Engineer: The target is a GNAT family N-acetyltransferase from Sphingomonas: MTIIDDRDNHGKMTHQDMKPDRITFRDECPADAAVIRRAHASHWRAPPGFDLPAALLAPLLDQQHRLQERHIAATHPGADRRMIITDGVAVGRICLNRDARPWQIVDFALVVDAQGLGIGRAVLNAVKDEAARAGAAILLEVARDNARAQAFYHRAGFGPAGGDSGTHFRLMWSIG

The starting nanobody, numbered sequentially along its chain, is: EVQLVESGGGLVQAGGSLRLSCVASGIDISDHLMAWYRQPPGNERDWVATILGDITHYADSVKGRFTVSRDNAKNTLYLQMNSLEPEDTATYYCWDQKGNIWGQGTLVTVSS

Modelled complex:
């Protein structure tokens, strides 16, 4: 699970008519698998020194995607699996487990083309509004070596939740 | 604490065999992409083998001689090394892709 808001100085911050209120959600369906794989591909960690031809790499990526989806289904069976829609196009996915308090963002990813455009912040704001109306805090885990995602969530008001693992920080957002 | 701990290294004559183990603790590696690497003395760390589920890949230099496998019940990754050659002398490391975690290594010395 990861999202990148990369407002870097190389001109990715253009004055476009990107409006956060133009983000909508719909339920995930089997046809969305390709978009979800694309959204996760930007976070794939290649084995160091491992330079395989695409024909050998593709089966590894497909297998890892299948195993990740099986894991989510097994560990969060009631999670709300939402496609993120902008301008009528699915650009990513958020999985939100609302079965307990705090709510948990289980997975949150955008395709590369949709990153750095404020879409991730708009999605988080929408989820925060839902959580606030429900009286719920939001918990998530972010990899210790994913500085970009950590910075994104800190800017969005998430802070330390305690209980970090050796591989991930736990972050929480709550209404003050 | 999350750890990967390699074992099974040692001194072996050329043509011999060794089996390395990598035991994971604090993390379940059953569905993880895992890899073996080796670092020959005075050289960079080189990729040896990768395993994810039933899919395996090997560096050309070890194909046919090395086999990577796992025992999920023991949360353990293995490297069976046969027909060892002096150039296989190295410290061998396991790596977990998801956690980006390295073991501390086990030394294999192959004498002629």
């Amino acid at each position: 699970m990861t999202i990148i808001d990369d407002r870097d100085n190389h001109g990715k911050m253009t004055h476009q008519d990107m409006k956060p209120d133009r983000i909508t959600f719909r339920d995930e369906c089997p046809a969305d698998a390709a978009v979800i794989r694309r959204a996760h591909a930007s976070h794939w960690r290649a084995p160091p020194g491992f330079d395989l031809p695409a024909a050998l790499l593709a089966p590894l990526l497909d297998q890892q995607h299948r195993l990740q989806e099986r894991h989510i289904a097994a560990t969060h069976p009631g999670a709300d699996r939402r496609m993120i829609i902008t301008d009528g196009v699915a650009v990513g996915r958020i999985c939100l487990n609302r079965d307990a308090r705090p709510w948990q963002i289980v997975d949150f990813a955008l395709v590369v083309d949709a990153q750095g455009l404020g879409i991730g912040r708009a999605v988080l704001n929408a989820v925060k509004d839902e959580a606030a109306r429900a009286g719920a805090a939001i918990l998530l885990e972010v990899a210790r070596d994913n500085a970009r995602a950590q910075a994104f969530y800190h800017r969005a008001g998430f802070g330390p939740a305690g209980g970090d693992s050796g591989t991930h920080f736990r972050l929480m957002w709550s209404i003050g | 604490e999350v750890q990967l701990v390699e074992s099974g290294g040692g001194l072996v004559q050329a043509g011999g065999s060794l089996r390395l183990s990598c035991v994971a603790s604090g993390i379940d590696i059953s569905d993880h992409l895992m890899a073996w690497y080796r670092q020959p003395p005075g050289n960079e760390r080189d990729w040896v083998a990768t395993i994810l589920g039933d899919i395996t890949h090997y560096a050309d230099s070890v194909k046919g001689r090395f086999t990577v496998s796992r025992d999920n019940a023991k949360n353990t990754l293995y490297l069976q090394m046969n027909s060892l050659e002096p150039e296989d002398t190295a410290t061998y490391y396991c790596w977990d892709q998801k956690g980006n975690i390295w073991g501390q290594g086990t030394l294999v010395t192959v004498s002629s």

Analyst: None of these binders has been made or tested, so every structure and binding effect is a prediction.

Engineer: How does the variant with D31N, L52F, Q97T and I101V stack up against the starting sequence?

Analyst: Far behind in predicted binding, with no reliable pose. In the parent sequence, CDR2's L52 nestles against target L60, Q63, Q64 and L67, while CDR3's Q97 hydrogen-bonds to target R45 and Q64. Binder D31 and I101 touch target L67 and T167. Phenylalanine may crowd the helix, or threonine fall short, but neither is tested alone.

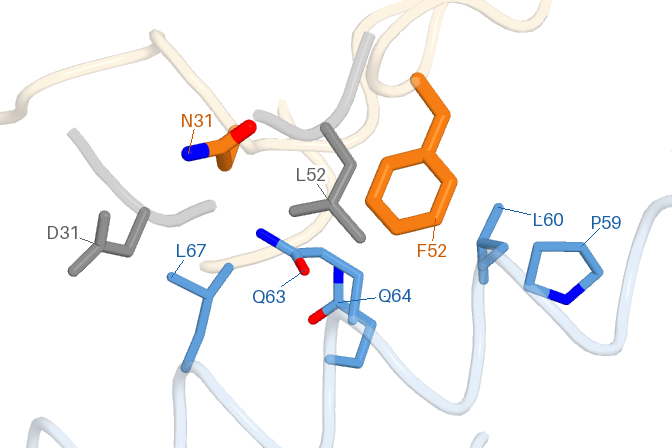
Binder L52F and D31N near target L60, Q63, Q64 and L67, with old side chains gray, new ones orange and target residues blue. The close-ups each come from a single predicted structure, whose polar contacts are dashed; the description keeps to bonds found in a majority of the models.

Engineer: Explain what I55M in CDR2 does to binding.

Analyst: It leaves predicted binding about unchanged, so the parent sequence stays. Methionine covers the same target residues as isoleucine, P59, L60 and Q63, suggesting that either hydrophobic side chain suits this patch of helix.

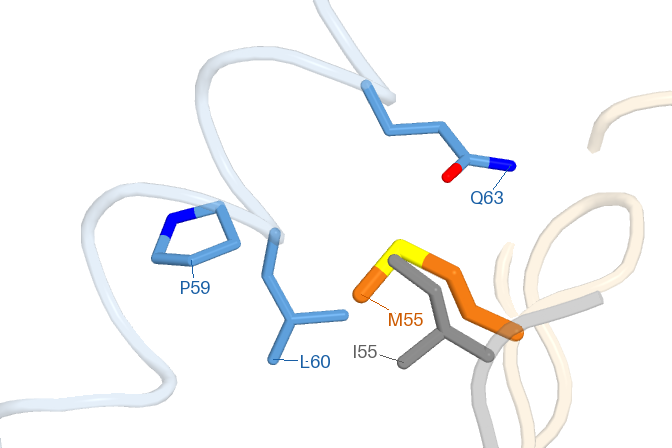
Binder I55M beside target P59, L60 and Q63.

Engineer: Is G99E in CDR3 a gain-of-affinity substitution?

Analyst: No, predicted affinity is roughly level, and it is not kept. Glycine only grazes target R45 and T167, whereas glutamate packs against T167 and hydrogen-bonds to it. Binder V2 and I101 lose their contacts with target G166 and T167, which may cancel the benefit.

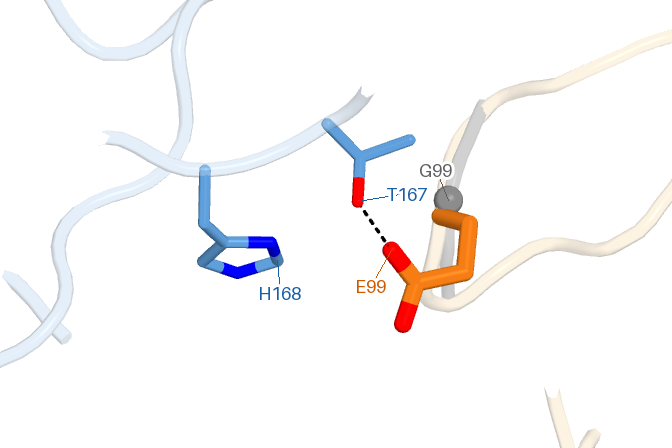
Binder G99E beside target T167 and H168.

Engineer: What does I55V do to affinity?

Analyst: It reduces predicted affinity. Valine, a carbon shorter, keeps target L60 and Q63 but no longer reaches P59. Other contacts shift too, with binder T50 and H57 leaving target F50 and L52. Since methionine is tolerated, reach probably matters here.

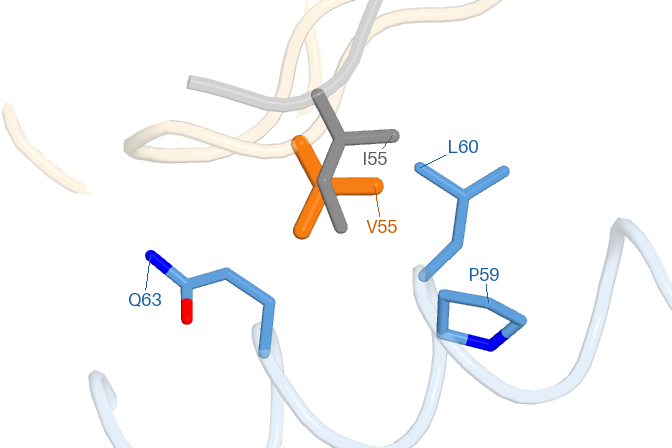
Binder I55V beside target P59, L60 and Q63.

Engineer: How do D31V, Q97I, K98Y and G99H together compare with the parent sequence?

Analyst: They fall far behind in the prediction, and no dependable pose emerges. In the parent sequence, binder Q97 and K98 hold target R45 through backbone hydrogen bonds. Isoleucine cannot reproduce Q97's side-chain bonds, though any of these substitutions could be responsible.

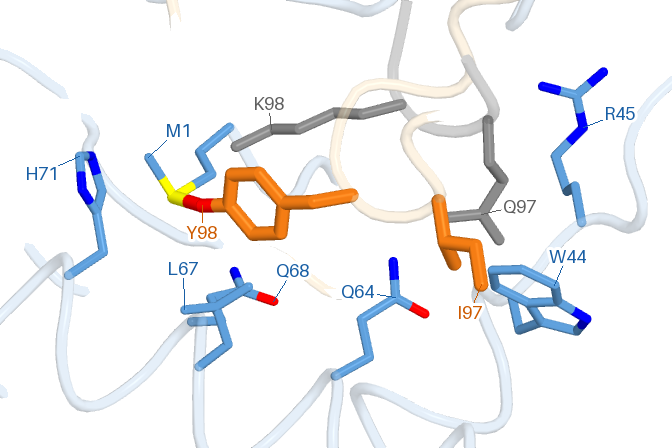
Binder Q97I and K98Y with target W44, R45, Q64 and L67.

Engineer: Explain what I55S, W95Y, Q97V and K98E do together.

Analyst: They severely impair predicted binding, leaving the pose uncertain. Serine removes hydrophobic bulk from the target helix, while the others alter the CDR3 stretch that meets target R45, P47 and P48. Their effects cannot be separated.

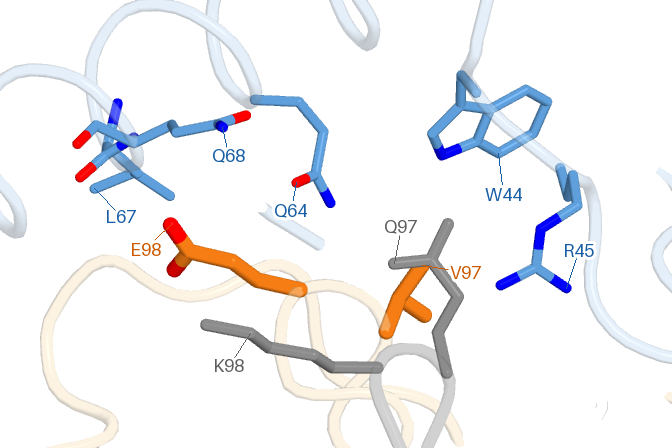
Binder Q97V and K98E with target W44, R45 and Q64.

Engineer: Is W95Y alone a gain-of-affinity substitution?

Analyst: Yes, predicted affinity improves, and this becomes the parent sequence. Tryptophan lies against target R45, P47 and P48. Tyrosine keeps a flat ring on the prolines and adds a hydrogen bond to R45. That seems to outweigh the loss of bonds from binder Q97 to target Q64 and from binder K98 to R45.

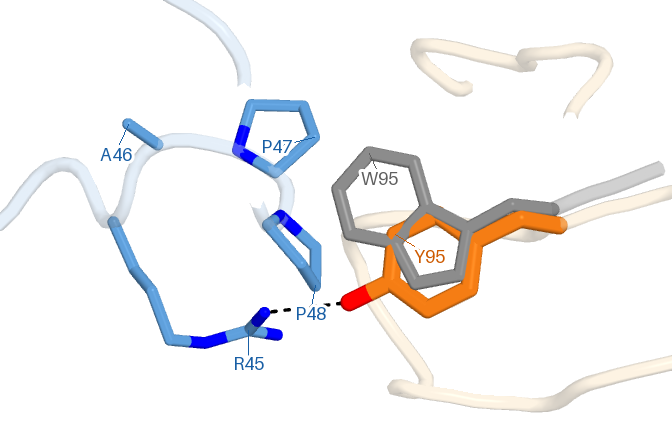
Binder Y95, from W95Y, beside target R45, P47 and P48.

Engineer: What do L33I and I101V do to affinity?

Analyst: They sharply reduce predicted affinity, and the binder has no convincing placement. CDR1's L33 rests on target L60, and CDR3's I101 on target T167. Branching closer to the backbone at 33 or shortening 101 might spoil the fit, but the contacts do not settle it.

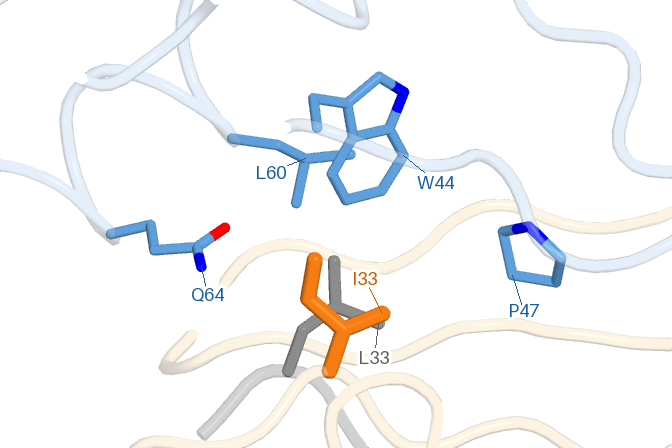
Binder L33I near target W44, P47, L60 and Q64.

Engineer: How does D54E with Y95Q stack up?

Analyst: Far behind the parent sequence in predicted binding, without a trustworthy pose. CDR2's D54 hardly meets target Q63, whereas binder Y95 both bonds to target R45 and covers P47 and P48. Losing that ring is the likelier cause, though it is not isolated.

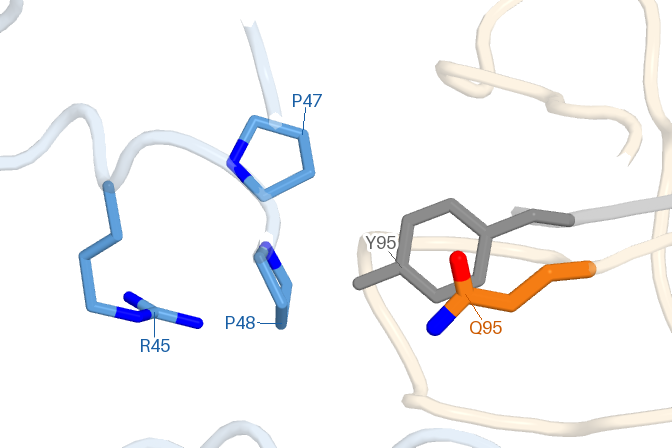
Binder Y95Q beside target R45, P47 and P48.

Engineer: Explain what G53Q and I55M in CDR2 do to binding.

Analyst: They enhance predicted binding, and both carry forward. Glycine merely brushes the helix, while glutamine hydrogen-bonds to target Q63 and lies against L67. Methionine keeps isoleucine's contacts, and binder Q97 regains its bond to target Q64. I55M was neutral in an earlier background, which points toward G53Q, although the pair may cooperate.

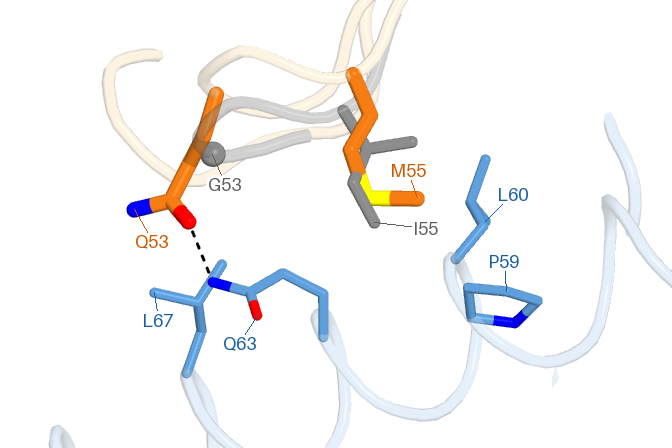
Binder I55M and G53Q along target P59, L60, Q63 and L67.

Engineer: Do D31Y, L52Q, Y95F and Q97M give a gain in affinity?

Analyst: No, predicted affinity drops steeply, and no pose is credible. The step removes binder Y95's hydroxyl and Q97's amide, and changes both L52 and D31 against the target helix around L67. Too much changes to single out a cause.

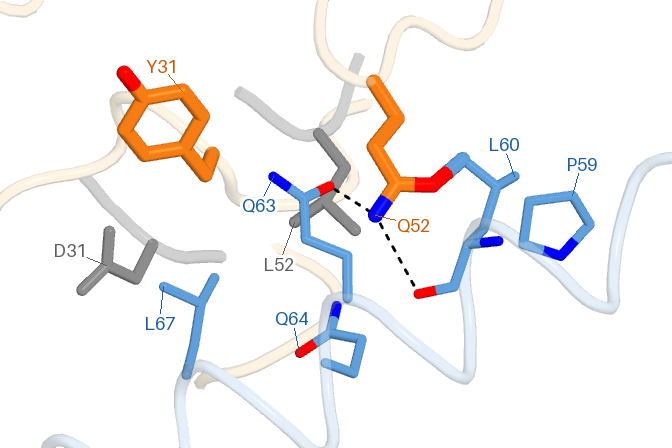
Binder L52Q and D31Y near target L60, Q63, Q64 and L67.

Engineer: What do L33H and L52A do to affinity?

Analyst: They greatly reduce predicted affinity, with the pose unresolved. Both binder leucines touch target L60, and L33 now also meets target P47. A polar ring and a lone methyl group may leave that hydrophobic surface poorly covered.

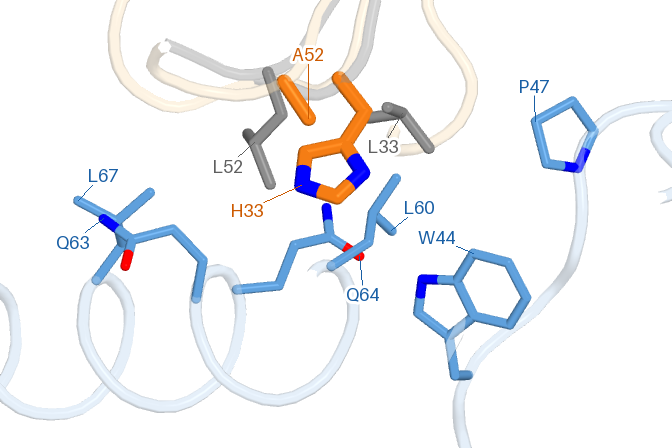
Binder L33H and L52A laid onto the earlier design's pose, near target P47, L60 and Q64.

Engineer: How does the variant with T50F, L52V, M55Y and N100E compare?

Analyst: Far behind in predicted binding. The new phenylalanine adds target L52 to its contact with target F50, but valine retains only L60 on the helix, and tyrosine trades target P59, L60 and Q63 for L56. In CDR3, glutamate puts a negative charge near target D145, where asparagine had packed. Poorer helix coverage and repulsion plausibly both contribute.

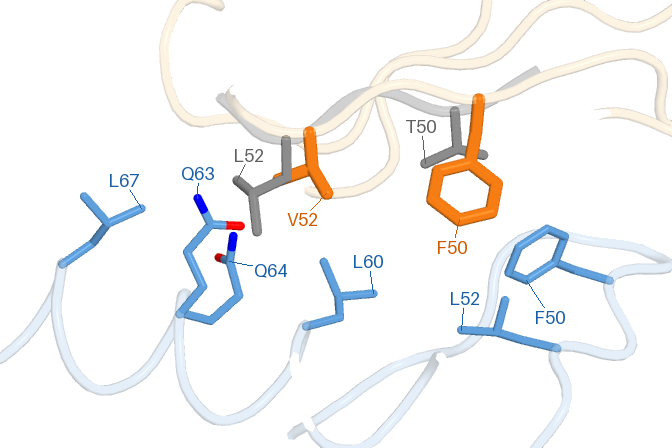
Binder L52V and T50F with target F50, L52, L60 and Q63.

Engineer: Explain what L52V, M55L, H57L and Y95W do to binding.

Analyst: They heavily impair predicted binding, and no firm pose results. The step undoes the favorable tyrosine and reshapes the CDR2 face, including binder H57, which touches target L52 and L56. L52V recurs from the previous step, but again in company.

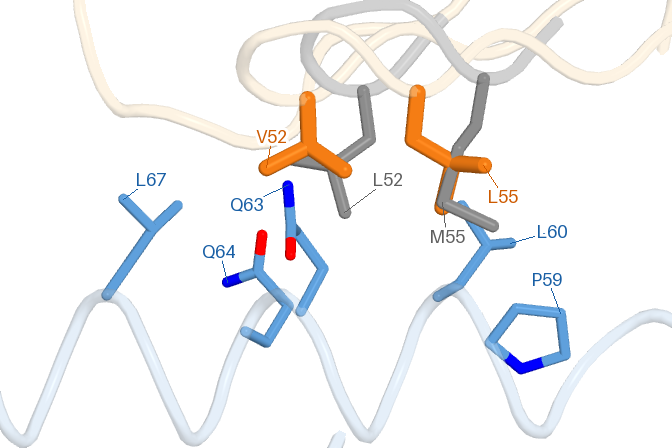
Binder L52V and M55L along target P59, L60, Q63 and Q64.

Engineer: Is the combination of L52S, H57F, K98Y and I101L a gain in affinity?

Analyst: Yes, predicted affinity improves, giving a new parent sequence. Serine replaces leucine's packing with hydrogen bonds to target Q63 and Q64. Phenylalanine gathers target F50, L52 and L60, perhaps supplying the hydrophobic cover that leucine gave. In CDR3, tyrosine reaches target H168 and leucine settles on T167, where their predecessors made little contact. Binder Q97 loses its bond to target Q64. The credit belongs to the set.

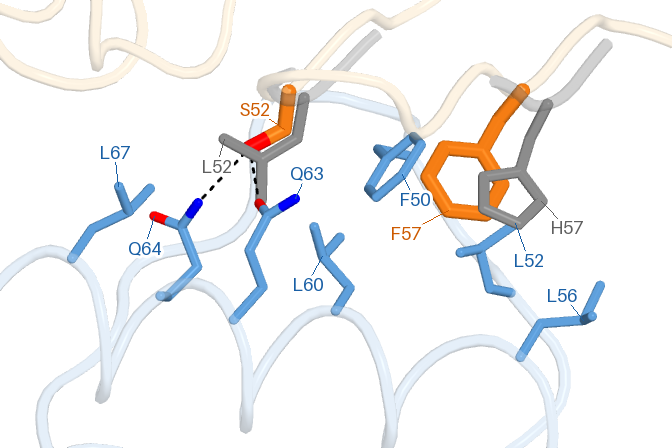
Binder L52S and H57F with target F50, L52, L60, Q63 and Q64.

Engineer: What do L33Y, T50R, Y98F and N100A do to affinity?

Analyst: They cut predicted affinity drastically, leaving no reliable pose. Alanine cannot make binder N100's hydrogen bond to target D145, arginine brings charge toward target F50, and tyrosine may crowd target P47 and L60. Position 98 also loses its hydroxyl. Any of these could matter.

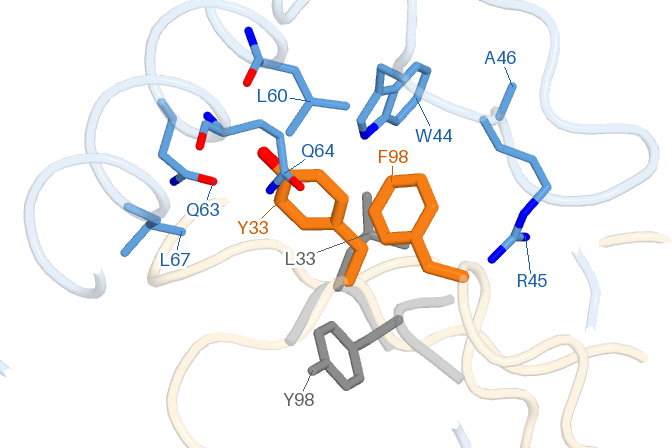
Binder Y98F and L33Y laid onto the earlier design's pose, near target W44, R45 and L60.

Engineer: How does G99A stack up against the parent sequence?

Analyst: Far behind in predicted binding. Alanine gains a backbone hydrogen bond to target T167, yet binder S52 loses its backbone bond to target Q63, and binder Q53 and F57 leave target L67 and L60. The binder may shift as a whole. Glutamate was tolerated here in the starting sequence, so size alone does not explain it.

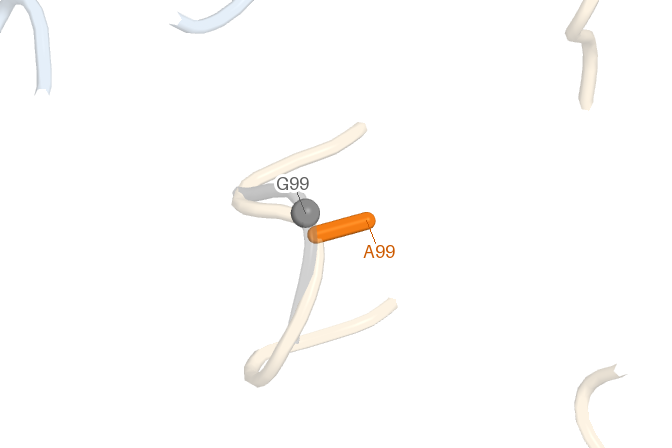
Binder G99A, with the old binder laid onto the new pose and no target residue close enough to draw.

Engineer: Explain what S52G does to binding.

Analyst: It strongly impairs predicted binding, and the pose becomes uncertain. Glycine removes the hydroxyl available to target Q63 and Q64 and may loosen CDR2. This lone substitution suggests that serine contributes more than smallness.

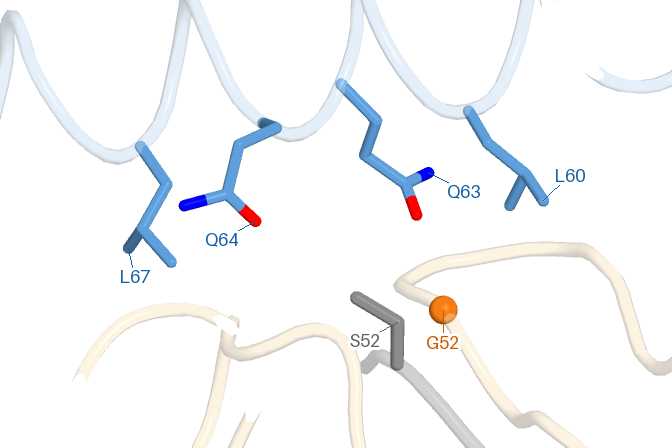
Binder S52G beside target L60, Q63, Q64 and L67.

Engineer: Which design is best overall?

Analyst: The one carrying L52S, G53Q, I55M, H57F, W95Y, K98Y and I101L, with a confident modelled interface and far better predicted binding than the start: EVQLVESGGGLVQAGGSLRLSCVASGIDISDHLMAWYRQPPGNERDWVATISQDMTFYADSVKGRFTVSRDNAKNTLYLQMNSLEPEDTATYYCYDQYGNLWGQGTLVTVSS

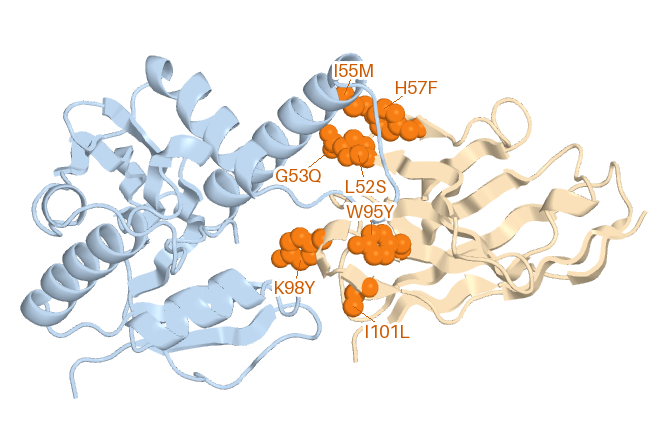
The final complex, with the target pale blue, the binder pale orange and side chains that differ from the start as orange spheres.

Engineer: What does this target want from a binder?

Analyst: The predictions favor a mixed CDR2 face against the helix. Polar S52 and Q53 meet target Q63, with serine also bonding to Q64. Hydrophobic M55 covers target P59 and L60, while binder F57 and L33 share L60. Framework Y37 and W47 support the target's loop at P48 and F50.

In CDR3, they favor Y95 against the target's prolines and R45, Q97 bonding to R45, and neutral N100 beside target D145. Binder Y98 and L101 extend the interface to target H168 and T167, though their individual worth is unknown.

The clearest things to avoid are valine at binder position 55 and, in the final background, glycine at 52 or alanine at 99. Replacing Q97 or L33, dropping the ring at 95 and placing an acid at 100 also look unfavorable, but that evidence comes only from combined substitutions.